Designing a nanobody against a bacterial TfoX N-terminal domain

This site posed a mixed chemical problem. A helix end and a loop rich in glutamate lay beside strands bearing nonpolar side chains, so a binder had to accommodate charged groups, which are costly to strip of water, next to a greasy surface. The target was a bacterial TfoX N-terminal domain-containing protein. All structures and binding outcomes here were computed, and none was measured.

Target sequence: MPNIEAVWARIQEHESEEFHQIRGKAFHYGMFGGSIALSTTNQQIAKSDFEKALERVPLRNTVPVQDLRGPSYIYAILMDKRIRQNDW

Starting nanobody: QVQLVESGGGLVQAGGSLRLSCAASGSTFGLIRMGWYRQAPGKQRELVAAIDRHGLEIYADSVKGRFTISRDNAKNTVYLQMNSLKPGDTAVYYCNLKKKEGGRPADYWGQGTQVTVSS

Modelled complex:
Amino acid sequence: MPNIEAVWARIQEHESEEFHQIRGKAFHYGMFGGSIALSTTNQQIAKSDFEKALERVPLRNTVPVQDLRGPSYIYAILMDKRIRQNDW
Amino acid sequence: QVQLVESGGGLVQAGGSLRLSCAASGSTFGLIRMGWYRQAPGKQRELVAAIDRHGLEIYADSVKGRFTISRDNAKNTVYLQMNSLKPGDTAVYYCNLKKKEGGRPADYWGQGTQVTVSS
Repeated sequence: MPNIEAVWARIQEHESEEFHQIRGKAFHYGMFGGSIALSTTNQQIAKSDFEKALERVPLRNTVPVQDLRGPSYIYAILMDKRIRQNDW
Repeated sequence: QVQLVESGGGLVQAGGSLRLSCAASGSTFGLIRMGWYRQAPGKQRELVAAIDRHGLEIYADSVKGRFTISRDNAKNTVYLQMNSLKPGDTAVYYCNLKKKEGGRPADYWGQGTQVTVSS
């Protein structure tokens, strides 16, 4: 199981690339300090939110992360094969 | 193989405006984003504003509503319109370009342009 630093590096490598929410809505993100900015909302998601979500992978749906900021985006990013890379 | 040239810095009174330009030469194939960072003496370099290849604009909280980033794709140039300048905006402003080279992100930096805001 990679740590948050390794996973954050994967997230950084795929900025500006297209991702899809669980129902198929497309989005992309850009890196902003210790957070990401999202193309479809003014919300930002912090590295610490991803760290918390990483403790709960693999995610079947968005429900296990509903207490975090941007759960649909967290799900989409962590469960994408470019990010998960078969590690969860 | 990408060179960035900033212009538009200078001395300005508080409340004034400046417009920074950054022209990129060389290949921008694989462009991820272009943007502006700044560094004040004794401080870490911080992101000010960026615009990605899709047009997503990103701003530091300290400049939101006052600064506007834009891009002219025909000229490979990004601009930073800085309005309502404050002494705390005083810094060297660096242009940054991020692109993929051989499947990996690479960063390019300009030489920096000084912005000084007098009270």

Residues are numbered sequentially along each chain, without an antibody numbering scheme. At the start, the nanobody's CDR1 loop met target Glu15 and Met31, CDR2 lay across Ser16, His28 and the strands, and CDR3 reached Glu13, Glu15 and Glu17. Each design was made from, and compared with, the best so far, called the baseline. Mutations always refer to the nanobody.

Design 1. Isoleucine in place of Arg33, glutamate in place of Asp52, threonine in place of Leu56 and leucine in place of Ile58 were predicted to destabilize the complex greatly. No reliable pose emerged. Arg33 had formed a salt bridge with target Glu15 and a hydrogen bond to the Met31 backbone, and isoleucine can make neither. The three CDR2 mutations may also have contributed.

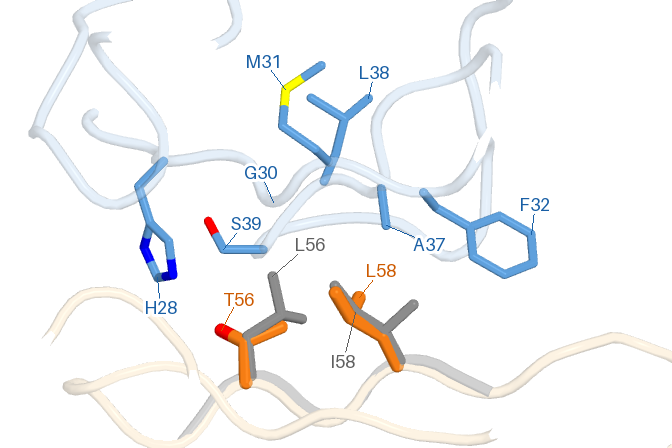
Leucine in place of Ile58 and threonine in place of Leu56, laid onto the earlier pose near target Phe32, Ala37 and Leu38, with old side chains gray, new ones orange and target residues blue. Here and below, any dashes link polar atoms that lie close in one sampled model; the discussion ignores those that don't recur across predictions.

Design 2. Methionine in place of Ile32, aspartate in place of Arg53, serine in place of Ile58 and alanine in place of Pro105 were predicted to destabilize the complex, and its geometry was uncertain. Ile58 had covered target Gly30, Phe32 and Ala37, a nonpolar patch that small, polar serine would fill poorly. Aspartate also brought negative charge toward an acidic loop.

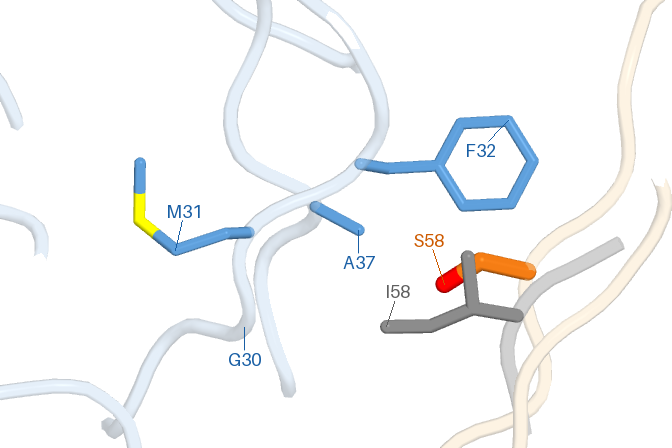
Serine in place of Ile58, near target Gly30, Phe32 and Ala37.

Design 3. This combined threonine in place of Asp52, lysine in place of His54, phenylalanine in place of Leu56 and valine in place of Ala106, and was predicted to destabilize the complex. Asp52 had hydrogen-bonded to target His28, while His54 had rested against His28 and Ser16 and bonded to the Ser16 backbone. That polar network may have been disrupted, but the new pose was too doubtful to tell.

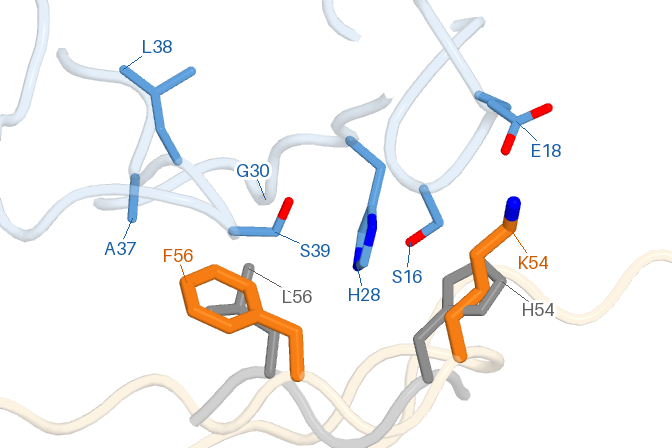
Phenylalanine in place of Leu56 and lysine in place of His54, near target Ser16, His28 and Leu38.

Design 4. With phenylalanine in place of Ile32 and proline in place of Tyr59, a large destabilization was predicted. Nanobody Ile32 had leaned on target Glu15, whereas Tyr59 only grazed target Phe32. A ring might crowd the first position, and proline might distort the backbone after Ile58; without a dependable pose, both remained conjecture.

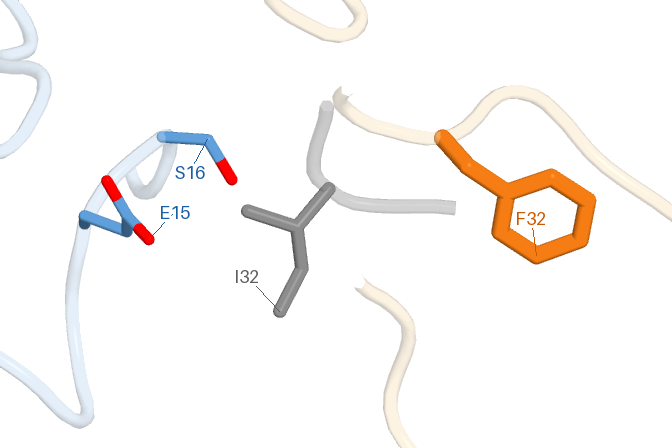
Phenylalanine in place of Ile32, laid onto the earlier pose beside target Glu15 and Ser16.

Design 5. Leucine in place of Ile32, glycine in place of Arg53, phenylalanine in place of Leu56 and serine in place of Tyr59 were predicted to destabilize the complex. Glycine removed the side chain that had bonded to target Ser16 and may have loosened CDR2. The nanobody could not be placed with confidence, and no single mutation could be blamed.

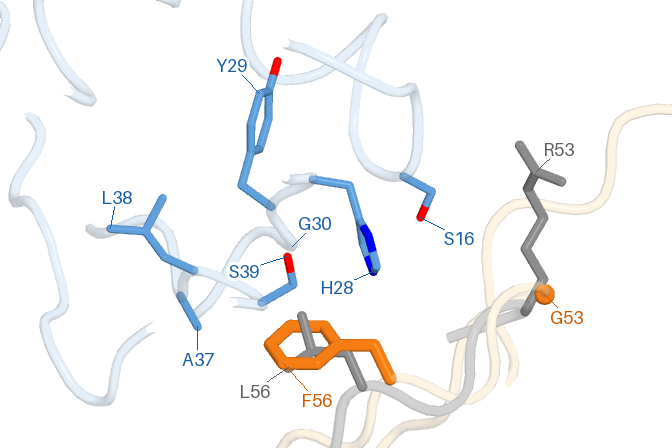
Phenylalanine in place of Leu56 and glycine in place of Arg53, near target Ser16, His28 and Leu38.

Design 6. Glutamine in place of Ile32, tryptophan in place of Arg33, glutamine in place of Asp52 and tryptophan in place of Ile58 were predicted to destabilize the complex severely, again without a trustworthy pose. The charge that had paired with target Glu15 was gone, and tryptophan may have been too bulky for the patch under Ile58.

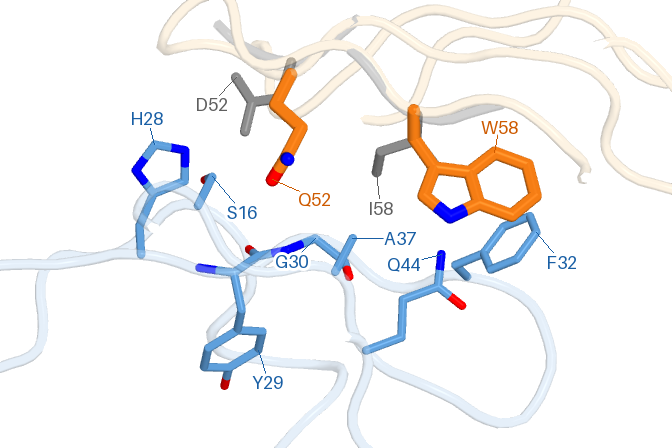
Tryptophan in place of Ile58 and glutamine in place of Asp52, laid onto the earlier pose near target His28, Phe32 and Ala37.

Design 7. Phenylalanine in place of Leu56 and valine in place of Ala106 were predicted to stabilize the complex greatly, and this became the baseline. Leucine had touched only target Leu38, but the broad ring spanned His28, Ala37, Leu38 and Ser39. Position 106 made no lasting contact before or after, so the ring was the likelier cause, though it was not tested alone. Designs 3 and 5 had also carried Phe56, and their other mutations presumably masked its benefit.

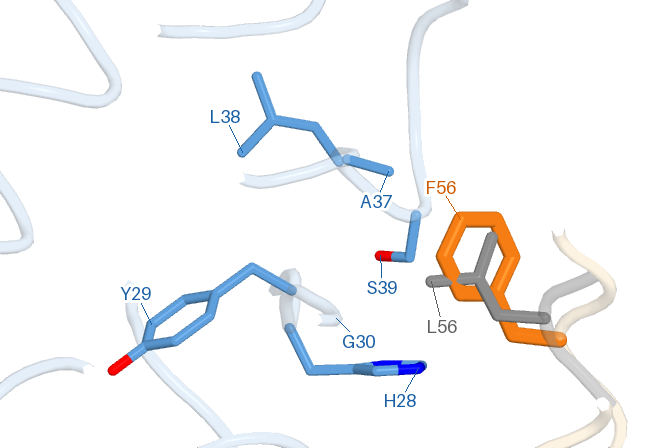
Phenylalanine in place of Leu56, near target His28, Ala37, Leu38 and Ser39.

Design 8. Valine in place of Arg53 and lysine in place of Arg104 were predicted to stabilize the complex, and both were carried forward. Arg53 had bonded to the side chain and backbone of target Ser16, and Arg104 had brushed Glu13; neither replacement kept a steady contact. Nanobody Asp52 gained a hydrogen bond to Ser16, which may have compensated, but the contacts did not fully explain the improvement.

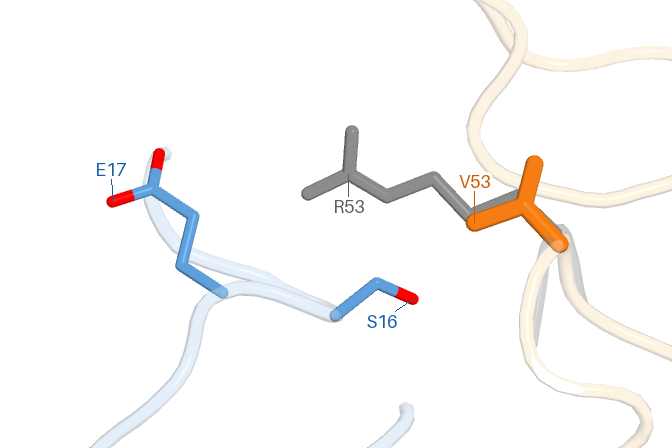
Valine in place of Arg53, near target Ser16 and Glu17.

Design 9. Isoleucine in place of Glu57 and arginine in place of Gly102 left the predicted stability essentially unchanged. Neither position, in CDR2 and CDR3 respectively, engaged the target before or after, and the baseline stood.

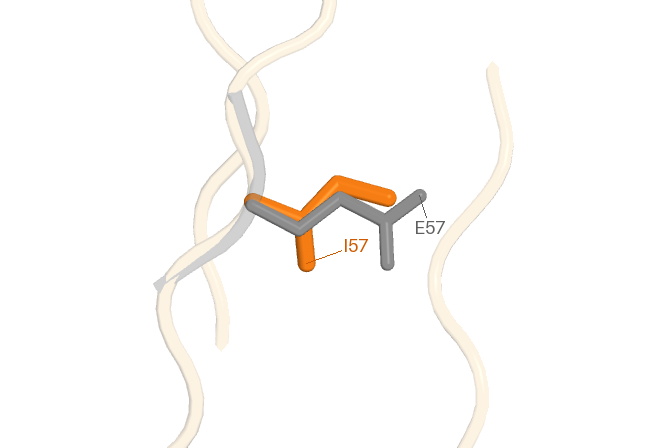
Isoleucine in place of Glu57, with no target residue close enough to draw.

Design 10. Leucine in place of Tyr59, with arginine in place of Gly102, was predicted neither to stabilize nor to destabilize the complex appreciably. Leucine skimmed target Phe32 as tyrosine had, and Arg102 again found no partner. The pair was not kept.

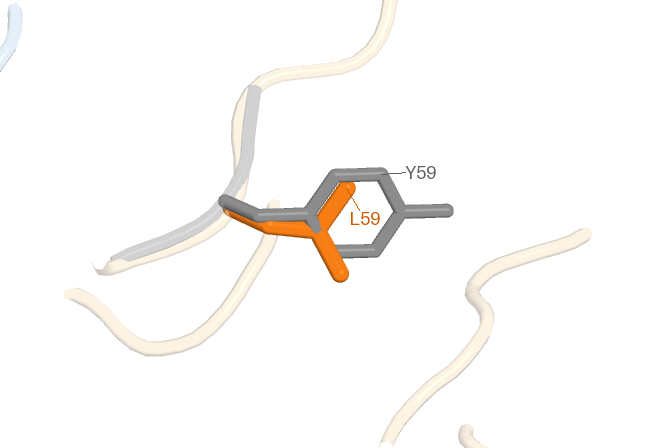
Leucine in place of Tyr59, with no target residue close enough to draw.

Design 11. Isoleucine in place of Arg33 and glutamine in place of Phe56 were predicted to destabilize the complex sharply. No credible pose remained. The pair removed both the salt bridge to target Glu15 and the ring lying across His28, Ala37, Leu38 and Ser39, and either loss could have mattered.

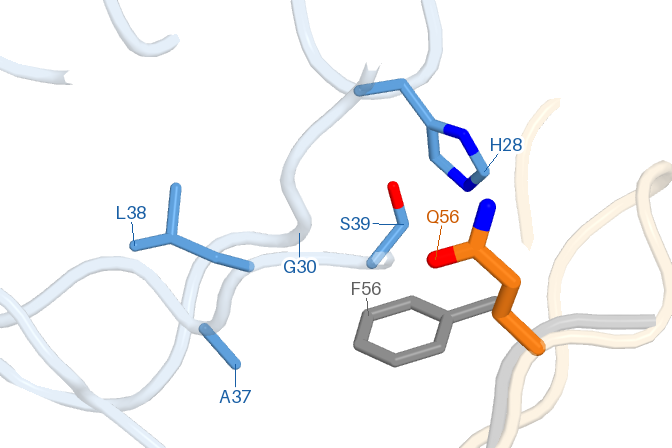
Glutamine in place of Phe56, laid onto the earlier pose near target His28, Ala37, Leu38 and Ser39.

Design 12. Isoleucine in place of Glu57, leucine in place of Tyr59, arginine in place of Gly102 and asparagine in place of Pro105 were predicted to stabilize the complex, and all entered the baseline. Proline had simply rested on target Glu13. Asparagine kept that contact and hydrogen-bonded to the Gln12 backbone, while its own backbone bonded to Glu13; unlike proline, it has a backbone NH to donate. The other mutations had been neutral in pairs, which pointed to Asn105 as the probable cause. Nanobody Lys98 meanwhile traded its salt bridge with target Glu15 for packing.

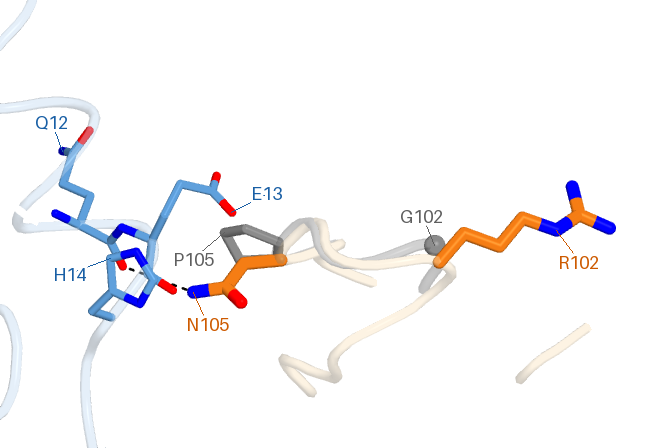
Asparagine in place of Pro105 and arginine in place of Gly102, with target Gln12, Glu13 and His14.

Design 13. For tyrosine in place of Arg33 and tyrosine in place of Lys100, the prediction was strong destabilization, with an unreliable pose. Arg33 had paired with target Glu15, while Lys100 had paired with Glu17 and bonded to the Glu13 backbone. Neutral rings could replace neither charge.

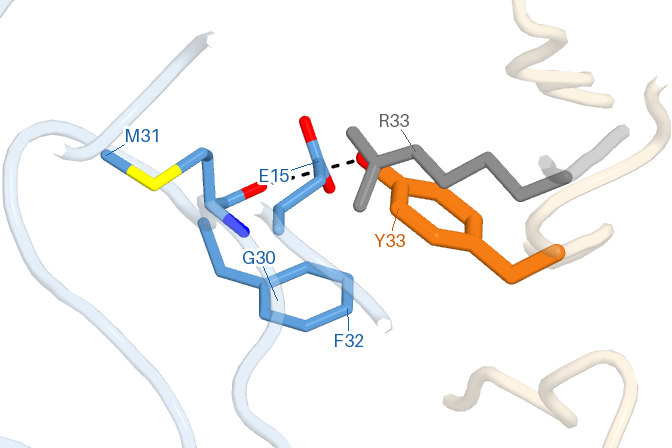
Tyrosine in place of Arg33, near target Glu15 and Met31.

Design 14. Histidine in place of Asp52 and lysine in place of Asn105 were predicted to destabilize the complex greatly. His52 pressed on target Glu15 and Ser16 and kept the Ser16 bond, but lost the one to His28. Lys105 retained the Gln12 bond but left Glu13, and nanobody Lys100 lost its Glu13 bond too. Both Lys105 and Lys98 formed salt bridges with Glu15, and Phe56 reached target Tyr29, yet these gains apparently could not offset the losses.

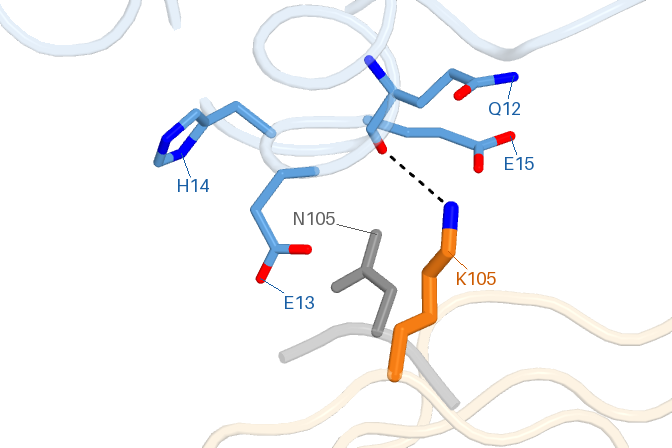
Lysine in place of Asn105, near target Gln12, Glu13 and Glu15.

Design 15. Arginine in place of Ile32 and leucine in place of Asp52 were predicted to destabilize the complex markedly. Where isoleucine had packed against target Glu15, arginine bonded to its backbone, touched Ser16 and formed a salt bridge with Glu17. Leucine lay against Ser16 and Gly30 but could not hydrogen-bond to Ser16 or His28. Leaving those polar groups without a partner plausibly cost more than the new contacts repaid.

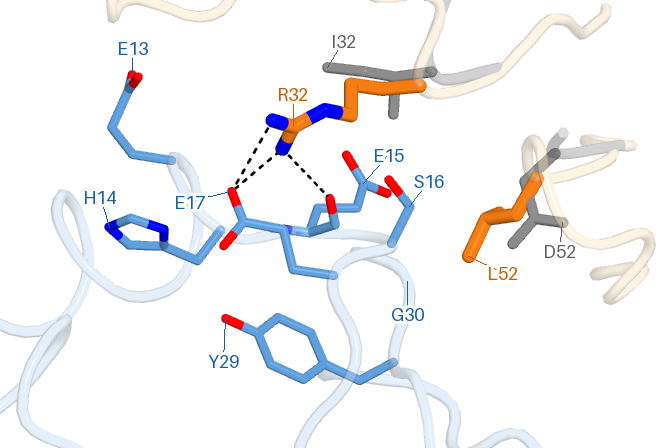
Arginine in place of Ile32 and leucine in place of Asp52, near target Glu15, Ser16, Glu17 and Gly30.

Design 16. Isoleucine in place of Phe56 and asparagine in place of Lys98 were predicted to destabilize the complex heavily, and no convincing pose was found. Branched isoleucine probably could not cover target His28, Ala37, Leu38 and Ser39 as the ring had, and asparagine shortened and neutralized the side chain beside Glu15.

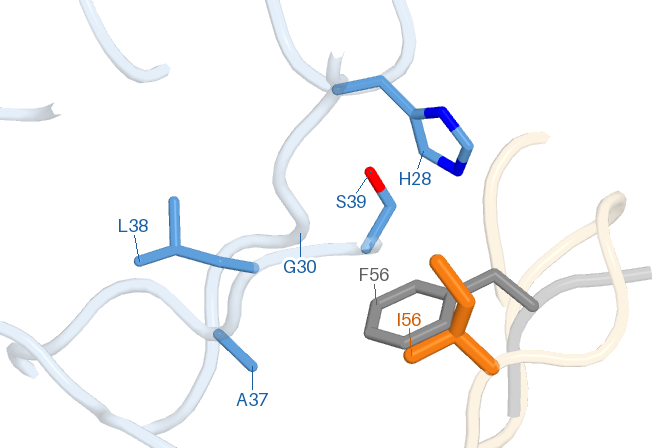
Isoleucine in place of Phe56, near target His28, Ala37, Leu38 and Ser39.

Design 12 was the best overall, with a confidently modelled interface and far greater predicted stability than the start. It carried Val53, Phe56, Ile57, Leu59, Arg102, Lys104, Asn105 and Val106.

Final nanobody: QVQLVESGGGLVQAGGSLRLSCAASGSTFGLIRMGWYRQAPGKQRELVAAIDVHGFIILADSVKGRFTISRDNAKNTVYLQMNSLKPGDTAVYYCNLKKKERGKNVDYWGQGTQVTVSS

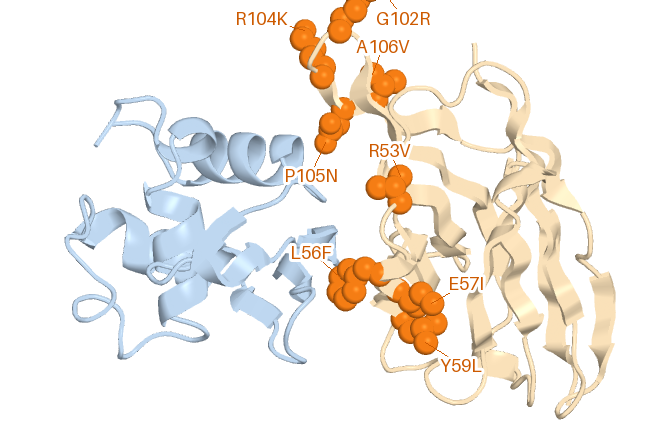
The final complex, with the target pale blue, the nanobody pale orange and side chains differing from the start as orange spheres.

The predictions favored a binder that met each part of the site in kind. On the target's strands, that meant an aromatic ring at nanobody position 56, with Ile58 and framework Leu47 against target Phe32. At the acidic loop, it meant Arg33, Lys98 and Ile32 around target Glu15, and Lys100 paired with Glu17. Between them, nanobody Asp52 and His54 engaged target Ser16 and His28, while Asn105 hydrogen-bonded at the helix end. Positions 57 and 102 appeared permissive. Every design replacing Arg33, Asp52, Ile32 or Ile58 fared worse, although always alongside other mutations. The predictions thus argued against removing those side chains, giving up the ring at 56, or buying extra salt bridges at the expense of established hydrogen bonds.